The target was a bacterial PIN domain nuclease.

Target sequence: MRLLLDTQVALWWLTASPRLSKSSRELMVRSPCAVSVASVWEVDLKHRLGKLPIAPGRFRDEMRSAGATVLSVIDEHVLTRVKAAESHRDPFDRLLLSVAEAENFVLLTADTALIALGRQEPRLPIRNA

Starting minibinder sequence: SAERRFRMAFYLFGDVDDEDWRELLRDLLRAYIDYRRGKSGAEEKLEKAVEDFYDVFDENYRQ

Predicted complex (target, then binder):
């Protein structure tokens, strides 16, 4: 199983948050982990707004040092459509799910709307963190 | 542990420019110094301060 981390899960991992479940931590130790440059961009936006105290370059470097692959965003990621997610309002979440589909990852997420979508459509590559 | 999460906060965020975040980090540092000095009740206060810092972090991310 290859894991794509959503931005929140990546931040929980870096900060050793107890909100990241023990089972998710154990899975992340045993599985190849990746984070998309889309998450780096989300960190940049929130950092500029004062919402996150970590700069996007630091986030990228720390994810790499923690053992995650940092994936560039390519045209296939943008062009892959996940029809069940088209009504989901968060564009970062939509892109991350498309990356997971295109690259054969399982998206590890804490987003309650994505988790609910995965329950409705169990074939989607979504796992609750 | 709270001590590990304190160290991570300063490792990751110690040079932040934002004054609200700097104030939160100063509160963490004060709690940590008391903990290292062995003041009565300081371990629980450090645990609370760490939890409060990361609650703000999580809440602000969701905005």
């Amino acid at each position: 199983m290859r894991l794509l981390l959503d931005t929140q899960v990546a931040l929980w991992w870096l900060t050793a948050s107890p909100r990241l479940s023990k089972s998710s931590r154990e899975l992340m130790v045993r599985s190849p982990c990746a984070v998309s440059v889309a998450s780096v961009w989300e960190v940049d936006l929130k950092h500029r707004l004062g919402k996150l105290p970590i700069a996007p370059g630091r986030f990228r470097d720390e994810m790499r040092s923690a053992g995650a692959t940092v994936l560039s965003v390519i045209d296939e990621h943008v062009l892959t459509r996940v029809k069940a997610a088209e009504s989901h309002r968060d564009p970062f979440d939509r892109l991350l799910l498309s990356v997971a589909e295109a690259e054969n990852f399982v998206l590890l997420t804490a987003d309650t709307a994505l988790i609910a979508l995965g329950r409705q459509e169990p074939r989607l590559p979504i796992r609750n963190a | 542990s709270a001590e590990r999460r304190f160290r991570m906060a300063f490792y990751l965020f110690g040079d932040v420019d934002d004054e609200d975040w700097r104030e939160l980090l100063r509160d963490l540092l004060r709690a940590y110094i008391d903990y290292r000095r062995g003041k009565s009740g300081a371990e629980e206060k450090l645990e609370k301060a760490v939890e409060d810092f990361y609650d703000v972090f999580d809440e602000n991310y969701r905005q």

All structures and outcomes here were computed, and none was measured.

## Round 1: D58K

The binder's Asp58, in helix 3, hydrogen-bonded to target Trp12 and formed a salt bridge with Arg19. When D58K was applied, predicted binding fell sharply from the starting baseline. No reliable pose emerged, but lysine probably turned attraction to Arg19 into repulsion.

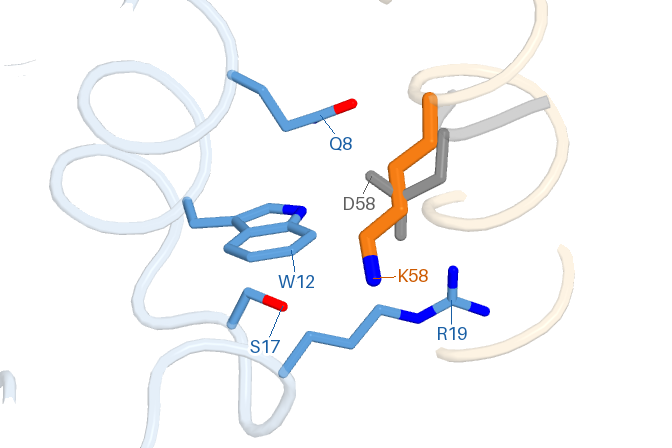
D58K overlaid on the earlier pose (old side chain gray, new orange), with target Trp12 and Arg19 in blue. Only one of the repeated predictions is pictured each time, with dashes for its possible hydrogen bonds; the text goes by what most predictions agree on, which may be fewer bonds.

## Round 2: L12E

Leu12, in binder helix 1, rested against target Glu62. Following L12E, the target was predicted to be bound less well than by the baseline. The binder could not be placed confidently; a carboxylate beside Glu62 was plausibly repelled.

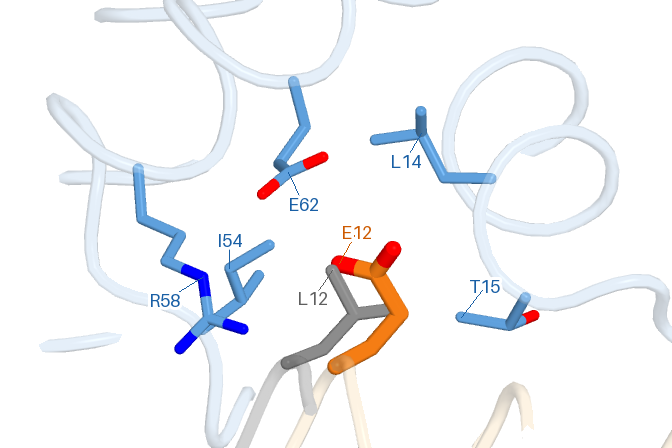
L12E with target Leu14, Ile54 and Glu62.

## Round 3: D58Q

D58Q put a neutral amide where the binder's aspartate met target Trp12 and Arg19. In the model, this appeared to weaken binding. The pose was uncertain, but a milder setback than with lysine suggested that removing the negative charge hurt and reversing it hurt more.

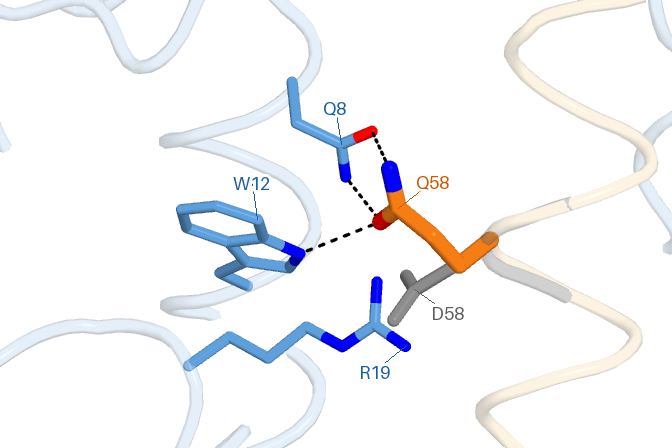
D58Q with target Gln8, Trp12 and Arg19.

## Round 4: F57L

Phe57, in binder helix 3, touched target Leu11, Thr15, Leu52 and Pro53. Versus the baseline, F57L was predicted to bind better, and it was kept. Leucine retained only the Pro53 contact, so the contacts did not explain the gain; the ring may have been crowded.

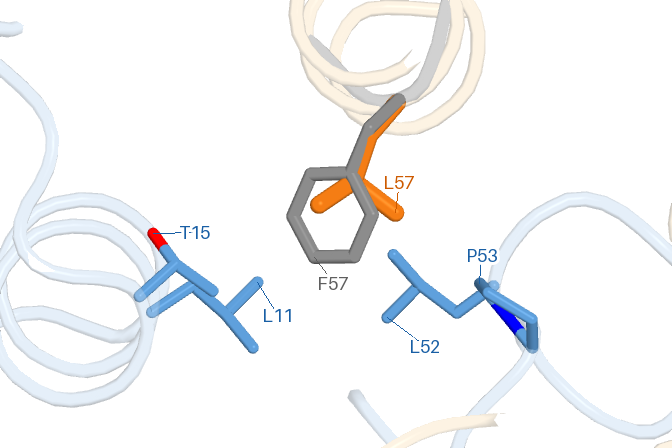
F57L with target Leu11, Thr15, Leu52 and Pro53.

## Round 5: A9I

Ala9, in binder helix 1, had no consistent target contact. With A9I, predicted binding rose, and the change joined the baseline. Isoleucine also lacked a steady partner, but binder Glu51 gained a salt bridge to target Arg19, and binder Tyr54 a hydrogen bond to the target's Thr15 backbone. The benefit was probably indirect, perhaps through helix packing.

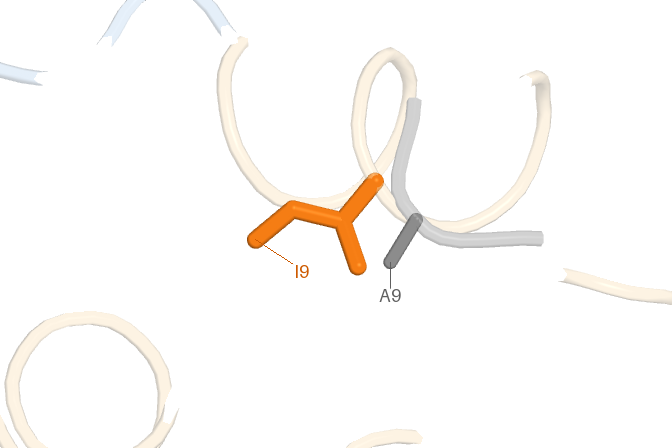
A9I, with no target residue near enough to draw.

## Round 6: Y54W

Tyr54, in binder helix 3, hydrogen-bonded to the backbone of target Thr15 and Ala16 and lay against Thr15, Ser17, Pro18 and Arg19. Following Y54W, modelled binding was far weaker than the baseline's. Tryptophan kept the packing but lost the hydrogen bonds, suggesting that bulk could not replace them.

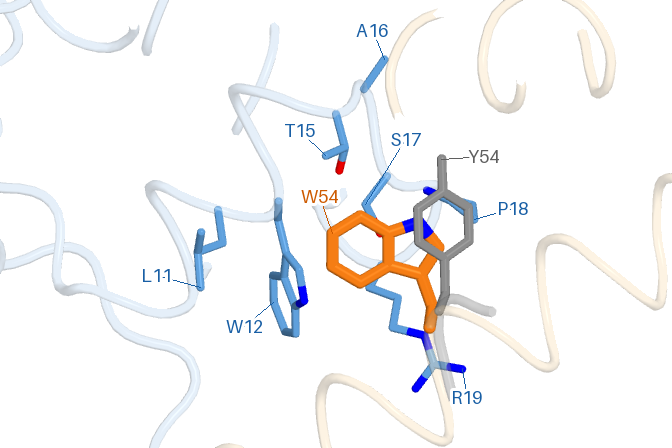
Y54W with target Thr15 through Arg19.

## Round 7: R5F

Arg5, in binder helix 1, hydrogen-bonded to the target's Ala16 backbone and touched Pro18, though it sat near the like-charged Arg25. In the model, R5F left the binder much worse at binding. No dependable pose remained. Losing the hydrogen bond may have outweighed any relief from repulsion.

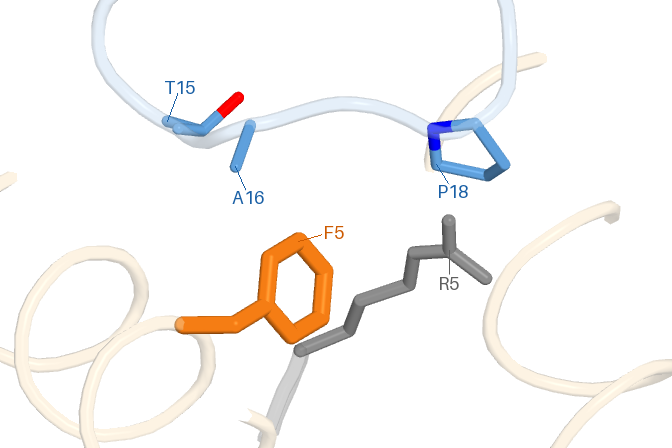
R5F with target Thr15, Ala16 and Pro18.

## Round 8: F13L

Phe13, in binder helix 1, contacted target Thr15, Pro53 and Ile54. Against the baseline, F13L improved predicted binding and was carried forward. Leucine held Pro53 and Ile54, while binder Met8 and Leu12 reached target Ala16 and Ile54, respectively. A smaller hydrophobe may have let the helix settle better.

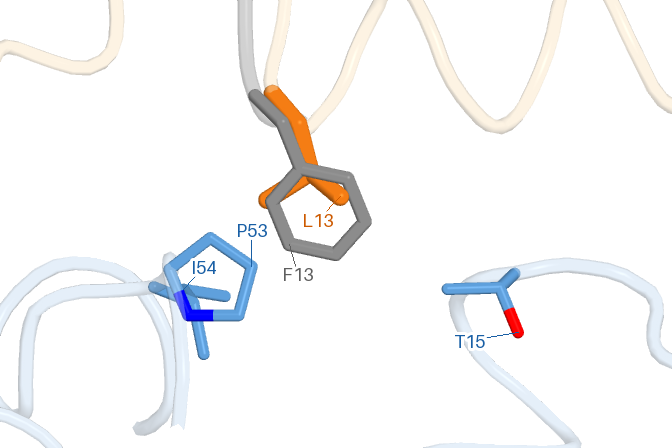
F13L with target Thr15, Pro53 and Ile54.

## Round 9: Y54L and D58Y

Binder Tyr54 bonded to the target backbone at Thr15 and Ala16, and binder Asp58 to target Trp12 and Arg19. When Y54L and D58Y were applied together, predicted binding dropped steeply. Leu54 touched only Thr15. Tyr58 hydrogen-bonded to Thr15 and Ser17, but Arg19 lost its salt bridges to binder positions 51 and 58. Either change could have been responsible.

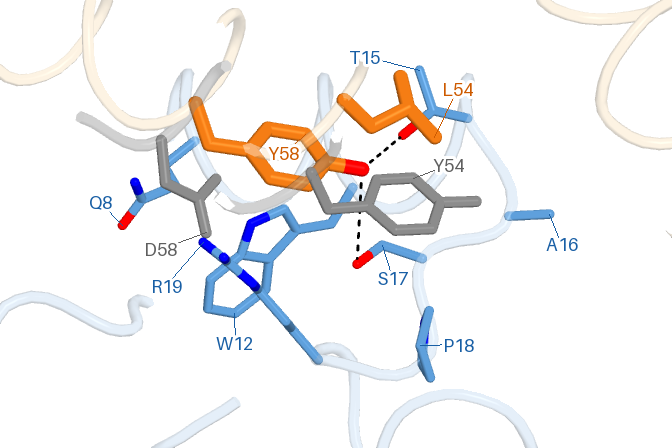
Y54L and D58Y with target Trp12, Thr15, Ser17 and Arg19.

## Round 10: Y54W

Y54W was repeated on the baseline carrying F13L, where binder Tyr54 still bonded to target Thr15 and Ala16. Afterward, the target was predicted to be bound far less well. Tryptophan now hydrogen-bonded to Thr15, and through its own backbone to target Arg19, but not to Ala16. Tyrosine's particular geometry seemed to matter.

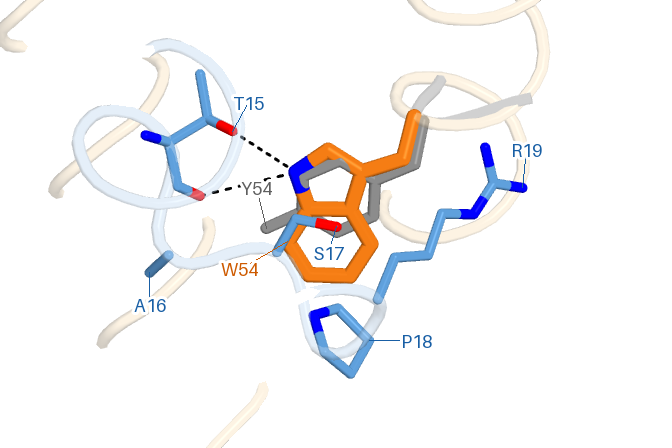
Y54W with target Thr15, Ala16, Pro18 and Arg19.

## Round 11: W21Y

Trp21, in binder helix 2, hydrogen-bonded to the target's Gly50 backbone and covered Lys51, Leu52 and Pro53. In the model, W21Y appeared to make a poorer binder. Tyrosine bonded to the Lys51 backbone instead and packed only against Pro53, so the broader indole probably fitted this loop better.

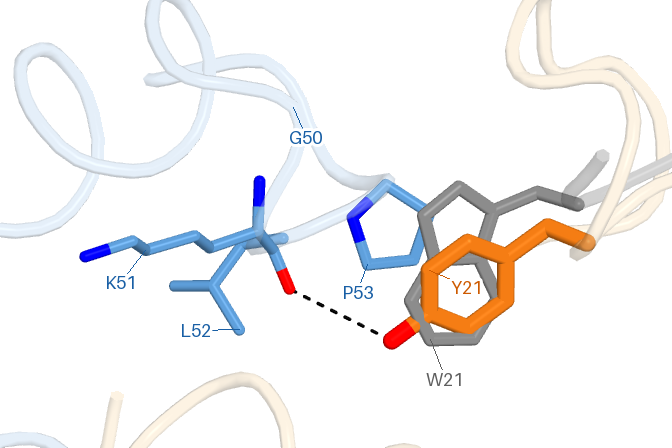
W21Y with target Gly50 through Pro53.

## Round 12: Y61L

Tyr61, in binder helix 3, sat among target Thr7, Gln8, Glu42, Lys46 and Leu52, hydrogen-bonding to Glu42. Compared with the baseline, Y61L was predicted to bind worse. Leucine kept a backbone bond to Lys46 and reached target Leu11 but lost Glu42, suggesting that this partly polar site suited a hydroxyl-bearing ring.

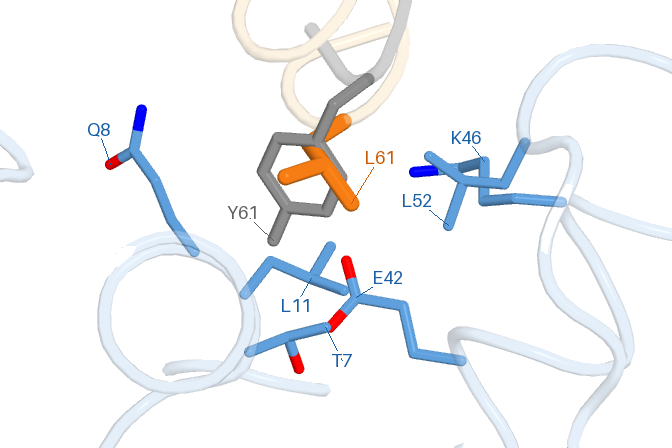
Y61L with target Gln8, Glu42, Lys46 and Leu52.

## Round 13: L13K

Binder Leu13 lay against target Pro53 and Ile54. With L13K, computed binding went down sharply. Lysine gave up both contacts and bonded through its backbone to target Arg58, while binder Trp21 lost its bond to target Gly50. A charge was probably ill suited to this hydrophobic patch.

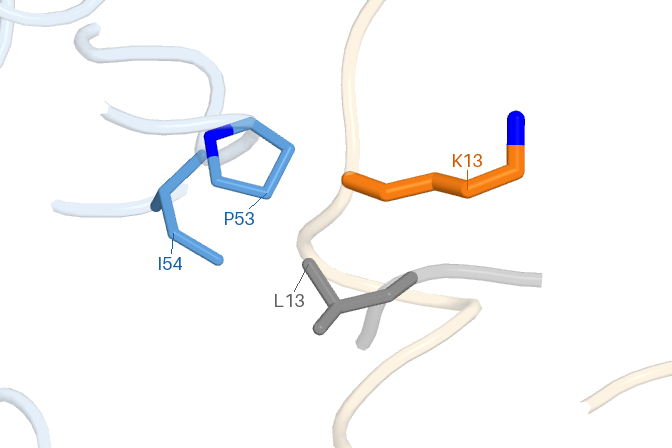
L13K with target Pro53 and Ile54.

## Round 14: V16T

Val16, in the loop after binder helix 1, touched target Pro53. Following V16T, the target was predicted to be bound better, making this the new baseline. Threonine kept the contact and added a hydrogen bond to Pro53's backbone, while binder Asp15 gained a salt bridge to target Arg58. Adding a hydroxyl within valine's shape likely helped.

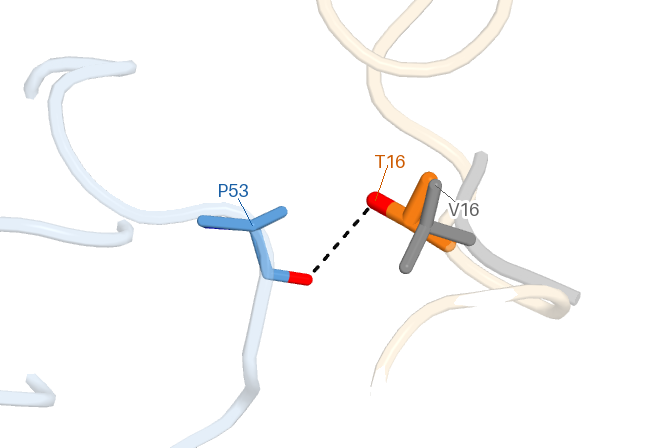
V16T with target Pro53.

## Round 15: M8A and L12I

In binder helix 1, Met8 touched target Ala16, and Leu12 touched target Leu14, Ile54 and Glu62. In the model, M8A with L12I appeared to strengthen binding, and both were kept. Binder Ala8, Ile12 and Leu13 now all met target Thr15, with Ile12 retaining Leu14 and Glu62. The helix may have fitted more snugly, though neither change was tested alone.

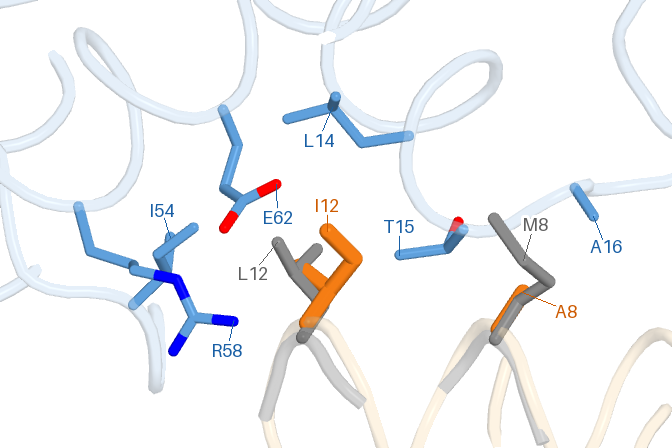
M8A and L12I with target Leu14, Thr15, Ala16 and Glu62.

## Round 16: Y11R and W21G

Tyr11, in binder helix 1, touched target Glu62 and bonded through its backbone to Arg58; binder Trp21 covered target Gly50 through Pro53. Versus the baseline, Y11R with W21G was predicted to bind far worse. Arg11 kept only Glu62, and Gly21 merely grazed Pro53. Losing the indole was a plausible cause, given W21Y, but the effects were not separated.

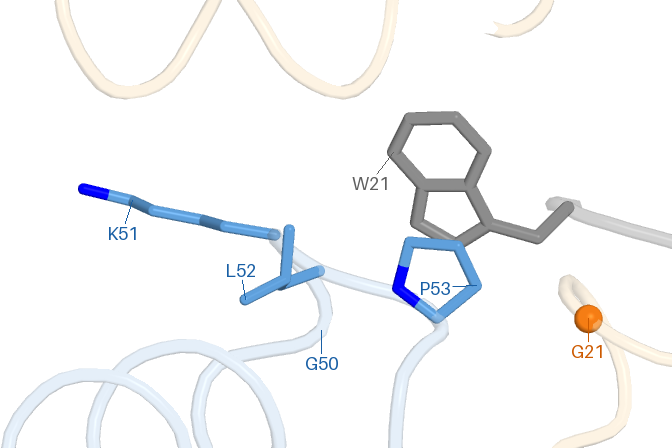
W21G with target Gly50 through Pro53.

## Round 17: R4E and Y61L

Arg4, in binder helix 1, lay near target Arg25, while binder Tyr61 bonded to target Glu42. When R4E and Y61L were applied, predicted binding fell far below the baseline. Glu4 found no steady partner, Leu61 missed Glu42, and the polar contacts gained with V16T disappeared. Y61L probably contributed, having hurt alone; R4E's share remained unclear.

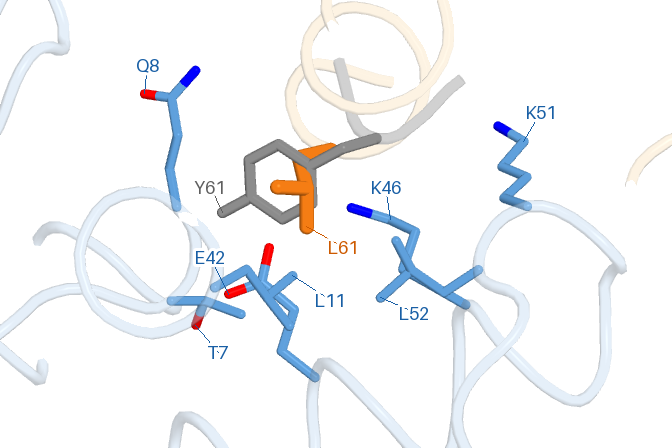
Y61L with target Thr7, Glu42, Lys46 and Leu52.

## Round 18: L13A and Y54W

Binder Leu13 contacted target Thr15, Pro53 and Ile54, and binder Tyr54 bonded to target Thr15 and Ala16. Following L13A and Y54W, expected binding was weaker than the baseline's. Ala13 reached only Pro53, and Trp54 again lacked the Ala16 hydrogen bond. The contacts did not clearly explain why the pair cost less than Y54W alone had on earlier baselines.

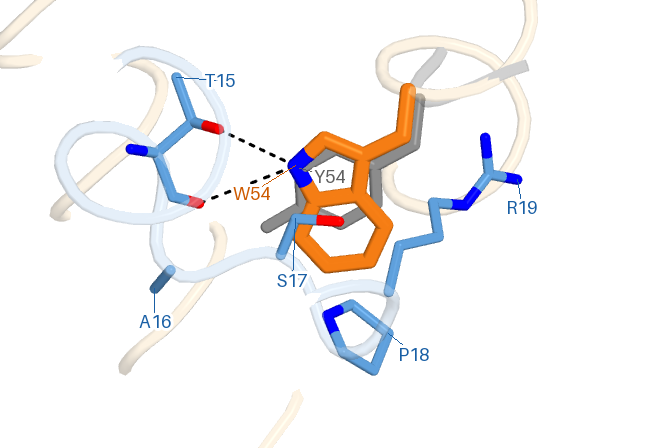
Y54W with target Thr15, Ala16, Ser17 and Arg19.

## The final design and what the predictions favored

The best design came from round 15 and carried M8A, A9I, L12I, F13L, V16T and F57L. It was predicted to bind far better than the start, with a confidently modelled interface.

Final sequence: SAERRFRAIFYILGDTDDEDWRELLRDLLRAYIDYRRGKSGAEEKLEKAVEDFYDVLDENYRQ

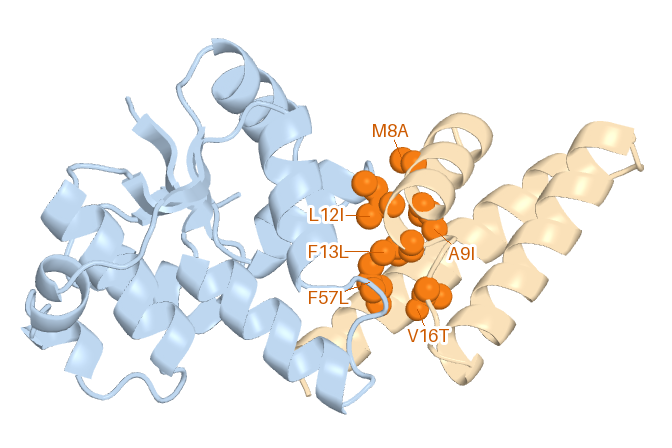
The final complex, with the target pale blue, the binder pale orange and side chains changed from the start as orange spheres.

The predictions favored three binder aromatics that combined packing with hydrogen bonds: Tyr54 at the target's Thr15 and Ala16 backbone, Trp21 along its Gly50 to Pro53 loop, and Tyr61 at its Glu42. They also favored aspartate at binder position 58, which joined Glu51 and Asp55 around target Arg19, and arginine over phenylalanine at position 5.

Around target Thr15, Pro53 and Ile54, modest side chains fared best: leucine rather than phenylalanine at binder positions 13 and 57, Ala8 paired with Ile12, and threonine at 16 to reach the target backbone. Isoleucine at 9 seemed to help indirectly. The predictions argued against glutamate at 12, lysine at 13, removing or reversing the charge at 58, and replacing the three hydrogen-bonding aromatics, even with the other rings tried at 21 and 54.